# Shaping a nanobody against a RelE/ParE-like toxin

The target was the RelE/ParE-like toxin component of a bacterial toxin-antitoxin system.

Target sequence: MNVLKSKWFNKWSKKSKITDDSLMSAVENFDLSSVVDLGAGLYKLRIPRPKQGKSGGFRTLIIYSKNDLALFILGFAKNEKDNISTADLTDLKKQAKHILSFSKEQVDNLVNNGTFIKVEKKNEKRKTKQ

Starting nanobody, numbered sequentially along the chain: QVQLVETGGGLVQAGGSLRLSCVASGGTSDLLNIGWFRQAPGKERDFVAGIYVLIDIPYYQDSVKGRFTISRDNAKNTVYLQMNSLKPEDTAVYYCKASLLRGYNTDGGRQVWGRGTLVTVSS

A model of the two together, with the target as the first chain:
Amino acid sequence: MNVLKSKWFNKWSKKSKITDDSLMSAVENFDLSSVVDLGAGLYKLRIPRPKQGKSGGFRTLIIYSKNDLALFILGFAKNEKDNISTADLTDLKKQAKHILSFSKEQVDNLVNNGTFIKVEKKNEKRKTKQ
Amino acid sequence: QVQLVETGGGLVQAGGSLRLSCVASGGTSDLLNIGWFRQAPGKERDFVAGIYVLIDIPYYQDSVKGRFTISRDNAKNTVYLQMNSLKPEDTAVYYCKASLLRGYNTDGGRQVWGRGTLVTVSS
């Protein structure tokens, strides 16, 4: 499965100091995560904040198809915004439907040309998985 | 305040090409969608082509697929519409439109329109 970031999300996640490891863990635990199904393959997914002890986490929007694609497109801190406006949600669902209609080759081309950025675990081993 | 200025319209013969430009100014970091609409005489504004900004993917009205290409240069805050194989039916005033990501709990994202640029395709 391709785990990807949009350019917008990549910039936002760096500013928010969210690591690729955190993003990968959230997708690997997708069935166990507190996800909100927004329709059309669009989901709201929580990413825990780093060890600051701040309440809440980051909210992210992901376009998701099991065993195929996980694409992070938007993020915000809990205290910034609570809900997605009706107009924004309608547009975001159109975006989700459009990208989910793409073939694997089309998505691969978007990764190769830098439109989508791969989420990659760090080269260093933090711990051996069970 | 986001402002949009279109350029590149003009008169062209059928089969010809034009490239429209839309320069965005005034804080464009919150775009959700940007693209082109057109209005022929006596008709309503119709969608032509757009870019889903968050995923950076273009999308098109069926009648222009394969003939028109929309692209964006973020360094110049400019959106382009390359129009090839132009037909008299493409004659219209072409408008740039942006939708702004306002907030996740408010209705109606802010929409901004340019003044338009006239494209005339002669037979």
């Amino acid at each position: 499965m391709n785990v990807l970031k949009s350019k917008w999300f990549n910039k936002w996640s760096k500013k928010s100091k969210i690591t690729d490891d955190s993003l990968m863990s959230a997708v690997e635990n997708f069935d166990l995560s507190s996800v909100v199904d927004l329709g059309a393959g669009l989901y709201k997914l929580r990413i825990p904040r780093p060890k600051q002890g701040k309440s809440g986490g980051f909210r992210t929007l992901i376009i998701y198809s099991k065993n195929d694609l996980a694409l992070f497109i938007l993020g915000f801190a809990k205290n910034e915004k609570d809900n997605i406006s009706t107009a924004d949600l309608t547009d975001l669902k159109k975006q989700a439907k459009h990208i989910l209609s793409f073939s694997k080759e089309q998505v691969d081309n978007l990764v190769n040309n830098g439109t989508f950025i791969k989420v990659e675990k760090k080269n260093e081993k933090r711990k051996t998985k069970q | 305040q986001v402002q949009l200025v279109e350029t590149g319209g003009g008169l062209v013969q059928a089969g010809g090409s034009l490239r429209l430009s839309c320069v965005a100014s005034g804080g464009t970091s919150d775009l959700l969608n940007i693209g082109w609409f057109r209005q022929a005489p006596g008709k309503e504004r119709d969608f032509v082509a757009g870019i889903y900004v968050l995923i950076d993917i273009p999308y098109y009205q069926d009648s222009v697929k394969g003939r028109f290409t929309i692209s964006r240069d973020n360094a110049k805050n400019t959106v382009y519409l390359q129009m090839n194989s132009l037909k008299p039916e493409d004659t219209a005033v072409y408008y740039c439109k942006a939708s702004l990501l306002r907030g996740y709990n408010t209705d109606g994202g802010r929409q901004v329109w340019g003044r338009g640029t006239l494209v005339t395709v002669s037979s």

All structures and changes in binding described here were computed, not measured.

## CDR2 and its neighboring loops

The predicted effect of L54I+D56S+P58L, all in CDR2, was weaker binding. Ile54 kept the leucine's contacts with target Trp8 and Leu74 but lost its backbone hydrogen bond to Ser6. Uncharged Ser56 gave up the salt bridge to target Lys7, while position 58 made little contact either way. These lost polar bonds may have outweighed a new hydrogen bond from binder Asp30 to target Trp8.

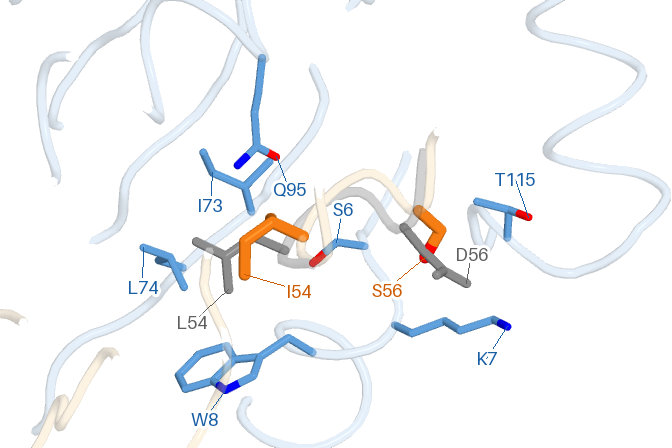
L54I and D56S near target Ser6, Lys7 and Trp8, with old side chains gray, new ones orange and target residues blue. In every panel, a dashed line is a polar contact in that particular model; some don't hold up in repeat predictions, and the text doesn't count them.

After L54Y+T106V+D107F, the binder showed a large predicted loss in affinity relative to the baseline, still the starting nanobody. No reliable complex emerged to explain it. CDR3 residues Thr106 and Asp107 had made no lasting contact, so one possibility is that tyrosine was too bulky for Leu54's place against target Trp8 and Leu74.

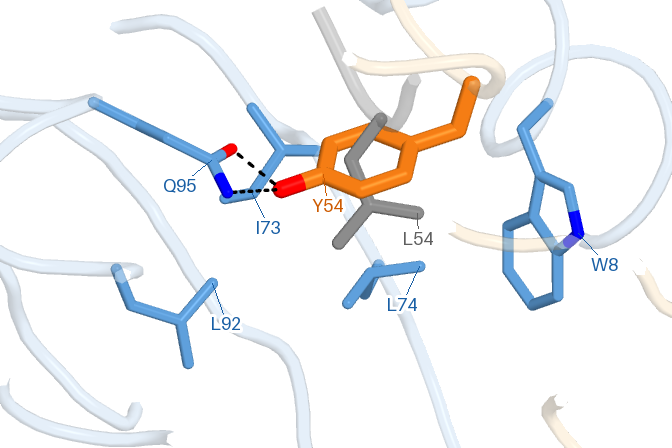
L54Y beside target Trp8, Ile73 and Leu74.

The Y52V+I57V+P58G design performed far worse than the baseline in the predictions, and its placement was uncertain. In CDR2, Tyr52 had lain along the target helix bearing Lys94, Gln95 and His98, and Ile57 against target Phe102, Leu110 and Phe116. Smaller valines may have underfilled these surfaces while glycine loosened the loop.

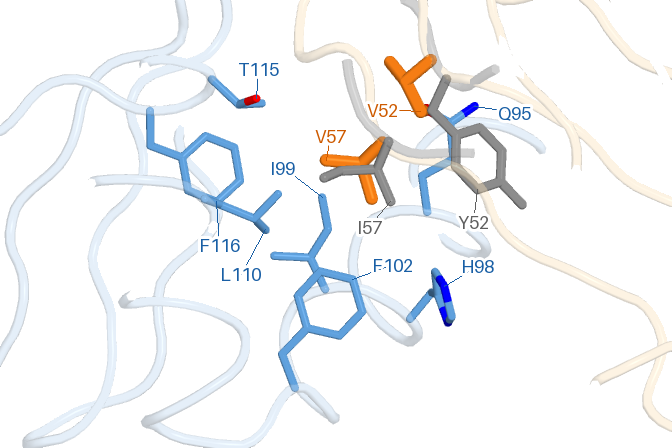
Y52V and I57V with target Gln95, His98, Phe102 and Phe116.

## The target helix around Gln95

L32V+Y52F was expected to weaken binding. In CDR1, Leu32 had rested against target Asp88, Asp91 and Leu92; the shorter valine exchanged that packing for a backbone hydrogen bond to Gln95. Phe52 kept the tyrosine's neighbors, which suggests the cost lay at position 32, although neither mutation was tested alone.

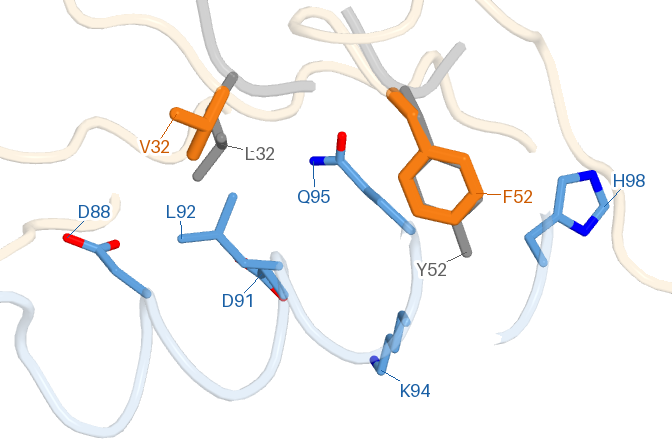
L32V and Y52F along target Asp88, Leu92, Gln95 and His98.

With Y52I+I55D+L101I, computed affinity fell far below the baseline, and no trustworthy bound structure was found. Ile55 had touched target Ile73 and Gln95, a partly greasy setting that probably suits a charged aspartate poorly. The design also removed Tyr52's ring and reshaped CDR3's Leu101, which had met target Leu74 and Asp88.

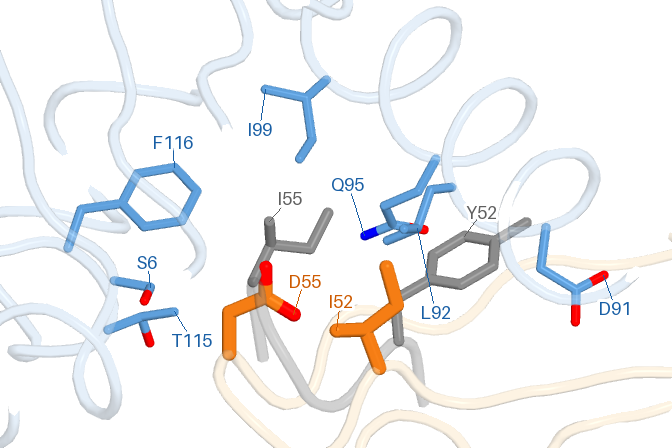
I55D and Y52I near target Leu92, Gln95 and Ile99.

The L32F+Y52L form was predicted to bind less well than the baseline. Phe32 retained target Asp88 and Leu92 but not Asp91, while Leu52 left Lys94 and His98 for Asp91 and Leu92. The whole nanobody shifted, its Ser99 gaining a hydrogen bond to target Asp88 and its Leu101 trading Asp88 for Trp8. Moving the aromatic bulk between loops apparently fitted the helix less well.

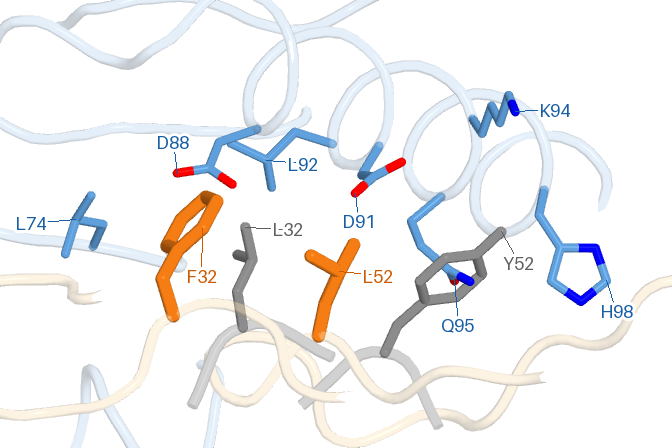
L32F and Y52L with target Asp88, Asp91, Leu92 and His98.

## CDR3 and the surface around target Ile73

The likely effect of L100F, as modelled, was neither stronger nor weaker binding. Leucine and phenylalanine at this CDR3 position both merely grazed target Asp88, so the ring seemed to find nothing more to hold. The mutation was not kept.

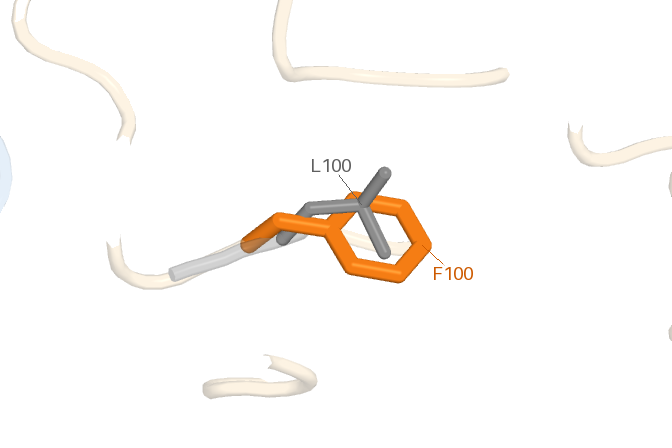
L100F, with no target residue close enough to be drawn.

After I55M, the binder showed a predicted gain in affinity and became the new baseline. Met55 in CDR2 kept target Ile73 and Gln95 and also reached Ile63, Leu71 and Ile99. Its longer, unbranched side chain probably fitted deeper into this hydrophobic pocket between strands and helix. Binder Tyr52 also gained a hydrogen bond to target His98 while leaving Lys94, and binder Leu101 lost touch with target Leu74.

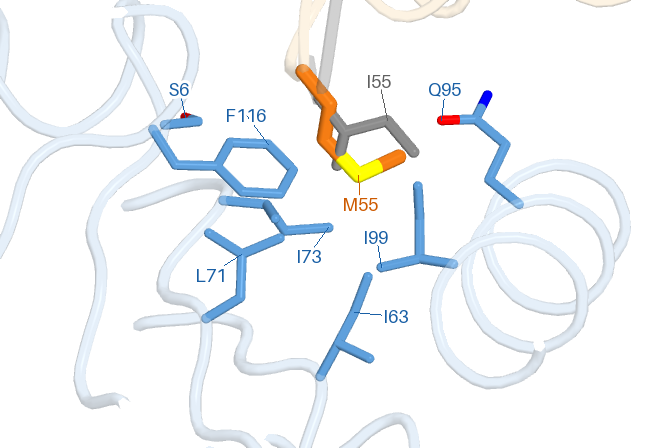
I55M among target Ile63, Leu71, Ile73 and Ile99.

The V53A+G103L design outperformed that baseline in the predictions and was carried forward. Position 53 in CDR2 had no stable contact before or after. In CDR3, Gly103 had skimmed target Asn83, Ile84, Ser85 and Asp88, and Leu103 only brushed Glu80, Lys81 and Asn83. Binder Leu101 recovered target Leu74, but binder Asp56 lost its salt bridge to Lys7. These contacts did not clearly explain the gain.

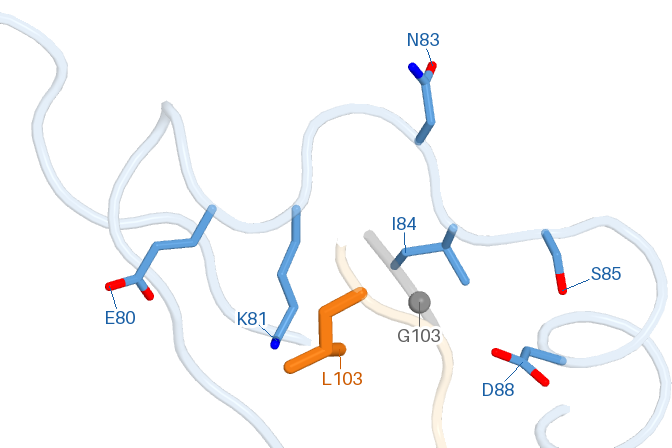
G103L beside target Glu80, Lys81, Asn83 and Ile84.

## Between target Trp8 and the helix

L32F+L54P+L101Y was predicted to make binding much weaker. Phe32 lost the leucine's hold on the target helix. Pro54, which has no backbone NH, lost the hydrogen bond to target Ser6 and the contact with Trp8. Tyr101 bonded to target Gln95 but left Leu74. The nanobody shifted, breaking hydrogen bonds from its Asn33 to Asp91 and its Tyr52 to His98, and new contacts apparently could not compensate.

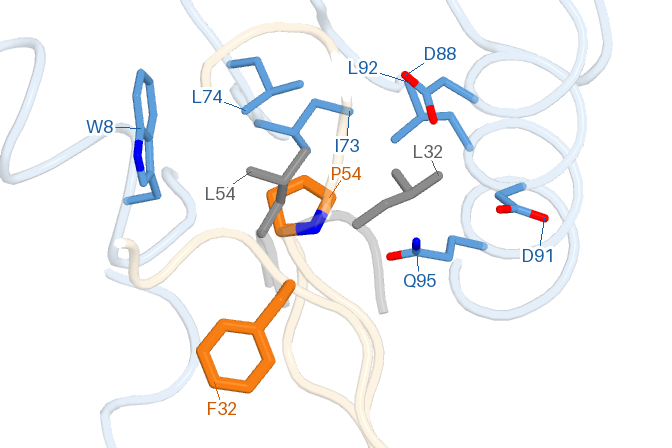
L54P and L32F with target Trp8, Leu74, Asp91 and Leu92.

Y52S alone brought a large loss in computed affinity. Serine hydrogen-bonded to target Gln95 but replaced neither the ring's packing against Gln95 and His98 nor the bond to His98. The binder moved, and its Leu32 and Asn33 lost helix contacts too, suggesting that Tyr52 helped seat CDR1 as well as its own loop.

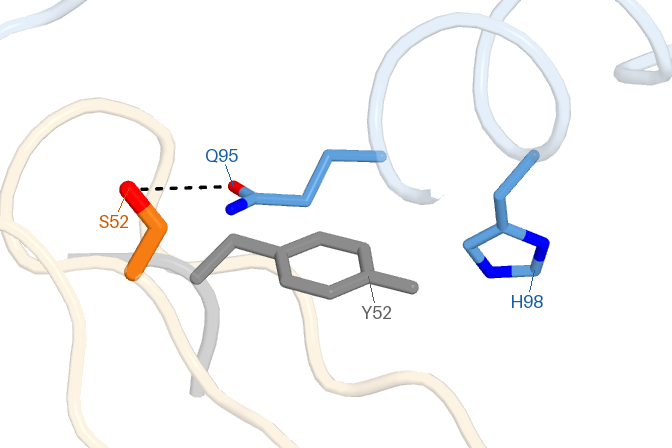
Y52S next to target Gln95 and His98.

The D30S+Y104F form fared far worse than the baseline in predicted binding. Position 30 in CDR1 had no persistent contact in either form. In CDR3, Tyr104 had leaned on target Glu80, whereas Phe104 only grazed Gly75 and Lys81. Farther away, binder Leu32, Leu54 and Met55 lost their links to Asp88, Ser6 and Leu71, respectively. The tyrosine hydroxyl may have helped position CDR3, though this pair did not isolate it.

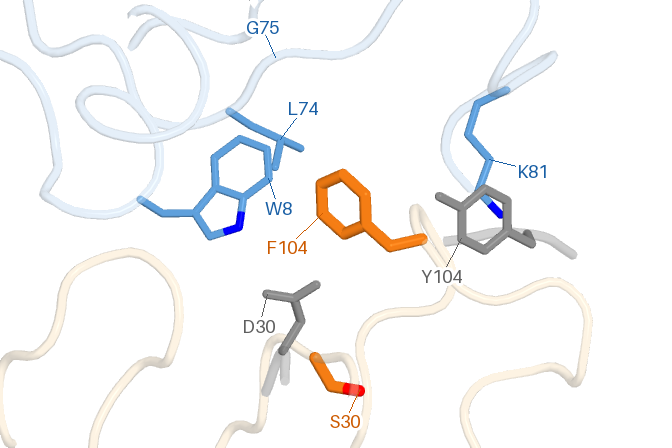
Y104F and D30S near target Trp8, Gly75 and Lys81, with the old binder laid onto the new pose.

## The helix face from Asp88 to His98

The expected effect of L32K+Y52M was much weaker binding. Lys32 made no lasting contact, despite the acidic target residues Asp88 and Asp91 that leucine had touched. Met52 kept target Gln95 but lost His98, and binder Arg102 lost a backbone hydrogen bond to Asp88. Flexible chains seemed poor substitutes for the leucine and the ring.

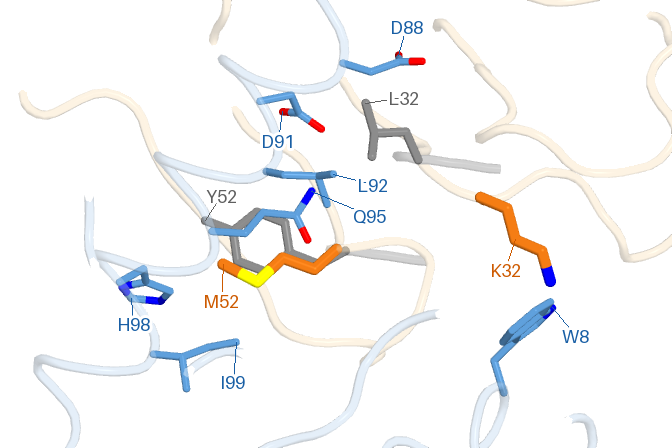
L32K and Y52M with target Asp88, Asp91, Gln95 and His98.

After D30S+N33R+T106P, predicted affinity rose, and all three mutations joined the baseline. In CDR1, Asn33's hydrogen bond to target Asp91 became a salt bridge with added packing from Arg33. Ser30 only brushed target Trp8, and Pro106 made no stable contact but may have stiffened CDR3. There, Arg102 met target Ser85, and Tyr104 left Glu80 to lie against Trp8 and hydrogen-bond to the Gly75 backbone. Either the charge pairing or the rearranged loop could have supplied the gain.

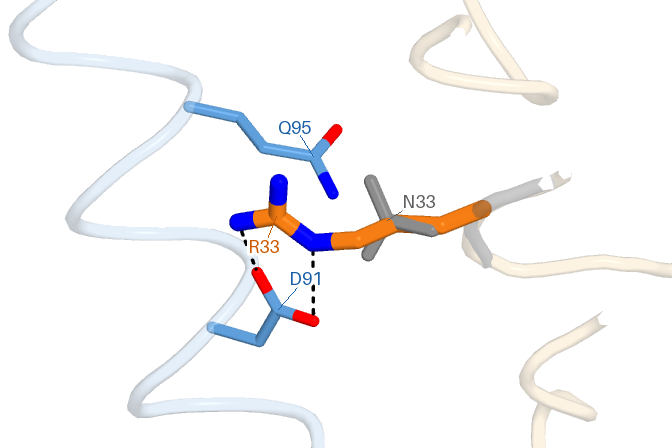
N33R beside target Asp91 and Gln95.

The Y52F+Y59R design was computed to perform far worse than the new baseline. Phe52 still lay against target Gln95 and His98 but, without a hydroxyl, lost the hydrogen bond to His98. Position 59, also in CDR2, scarcely reached His98 as either residue. The missing bond was a plausible cause, but the added charge could also have mattered.

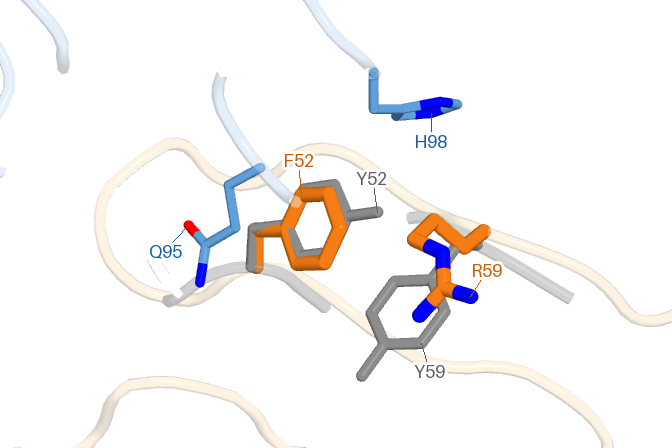
Y52F and Y59R near target Gln95 and His98.

Y59L+L101R was predicted to weaken binding greatly, and it yielded no dependable complex. Tyr59 had been peripheral, whereas Leu101 had sat against target Leu74 and Asp88. Arginine might pair with the aspartate, but its size and charge probably suited the neighboring leucine badly.

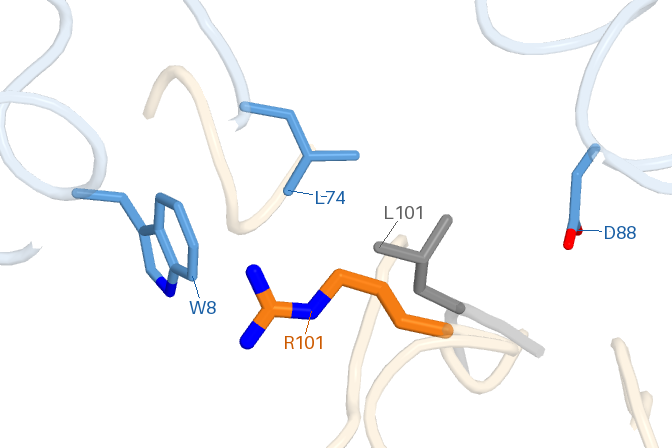
L101R with target Trp8, Leu74 and Asp88.

## The whole interface

The best design combined D30S+N33R+V53A+I55M+G103L+T106P. It had a confidently modelled interface and was predicted to bind far better than the starting nanobody.

Final sequence: QVQLVETGGGLVQAGGSLRLSCVASGGTSSLLRIGWFRQAPGKERDFVAGIYALMDIPYYQDSVKGRFTISRDNAKNTVYLQMNSLKPEDTAVYYCKASLLRLYNPDGGRQVWGRGTLVTVSS

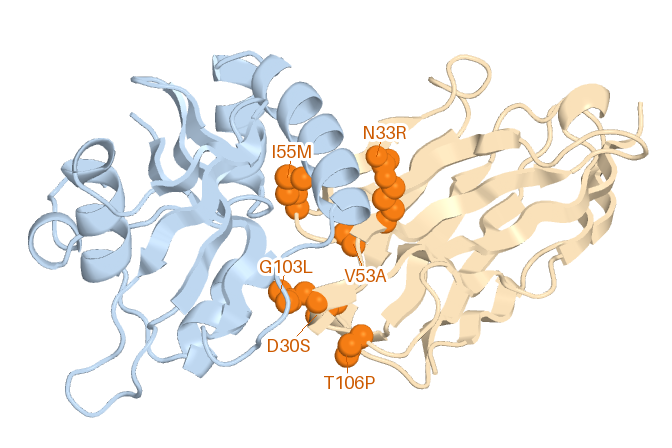
The final complex, with the target pale blue, the binder pale orange and side chains that differ from the start as orange spheres.

The predictions favored a hydrophobic center in CDR2. A long, flexible Met55 in the pocket formed by target Ile63, Leu71, Ile73 and Ile99 was the only gain traced to a single mutation. Beside it, Leu54 covered target Trp8 and Leu74 and bonded to Ser6 through the backbone, while Ile57 met target Phe102, Leu110 and Phe116.

Along the target helix, they favored leucine at binder position 32, a positive Arg33 opposite Asp91, and Tyr52 with both its ring and its hydroxyl at His98. In CDR3, the preferred design placed nonpolar Leu101 on target Leu74 and Leu103 on Phe76 and Ile84, with Arg102 making a backbone hydrogen bond to target Asp88 and Tyr104 engaging Trp8 and Gly75.

The clearest thing to avoid was replacing Tyr52, since every design that did so lost predicted affinity. Substitutions at binder Leu32, Leu54, Leu101 or Tyr104, and a negative charge at position 55, were also disfavored, although each was tested only alongside other mutations.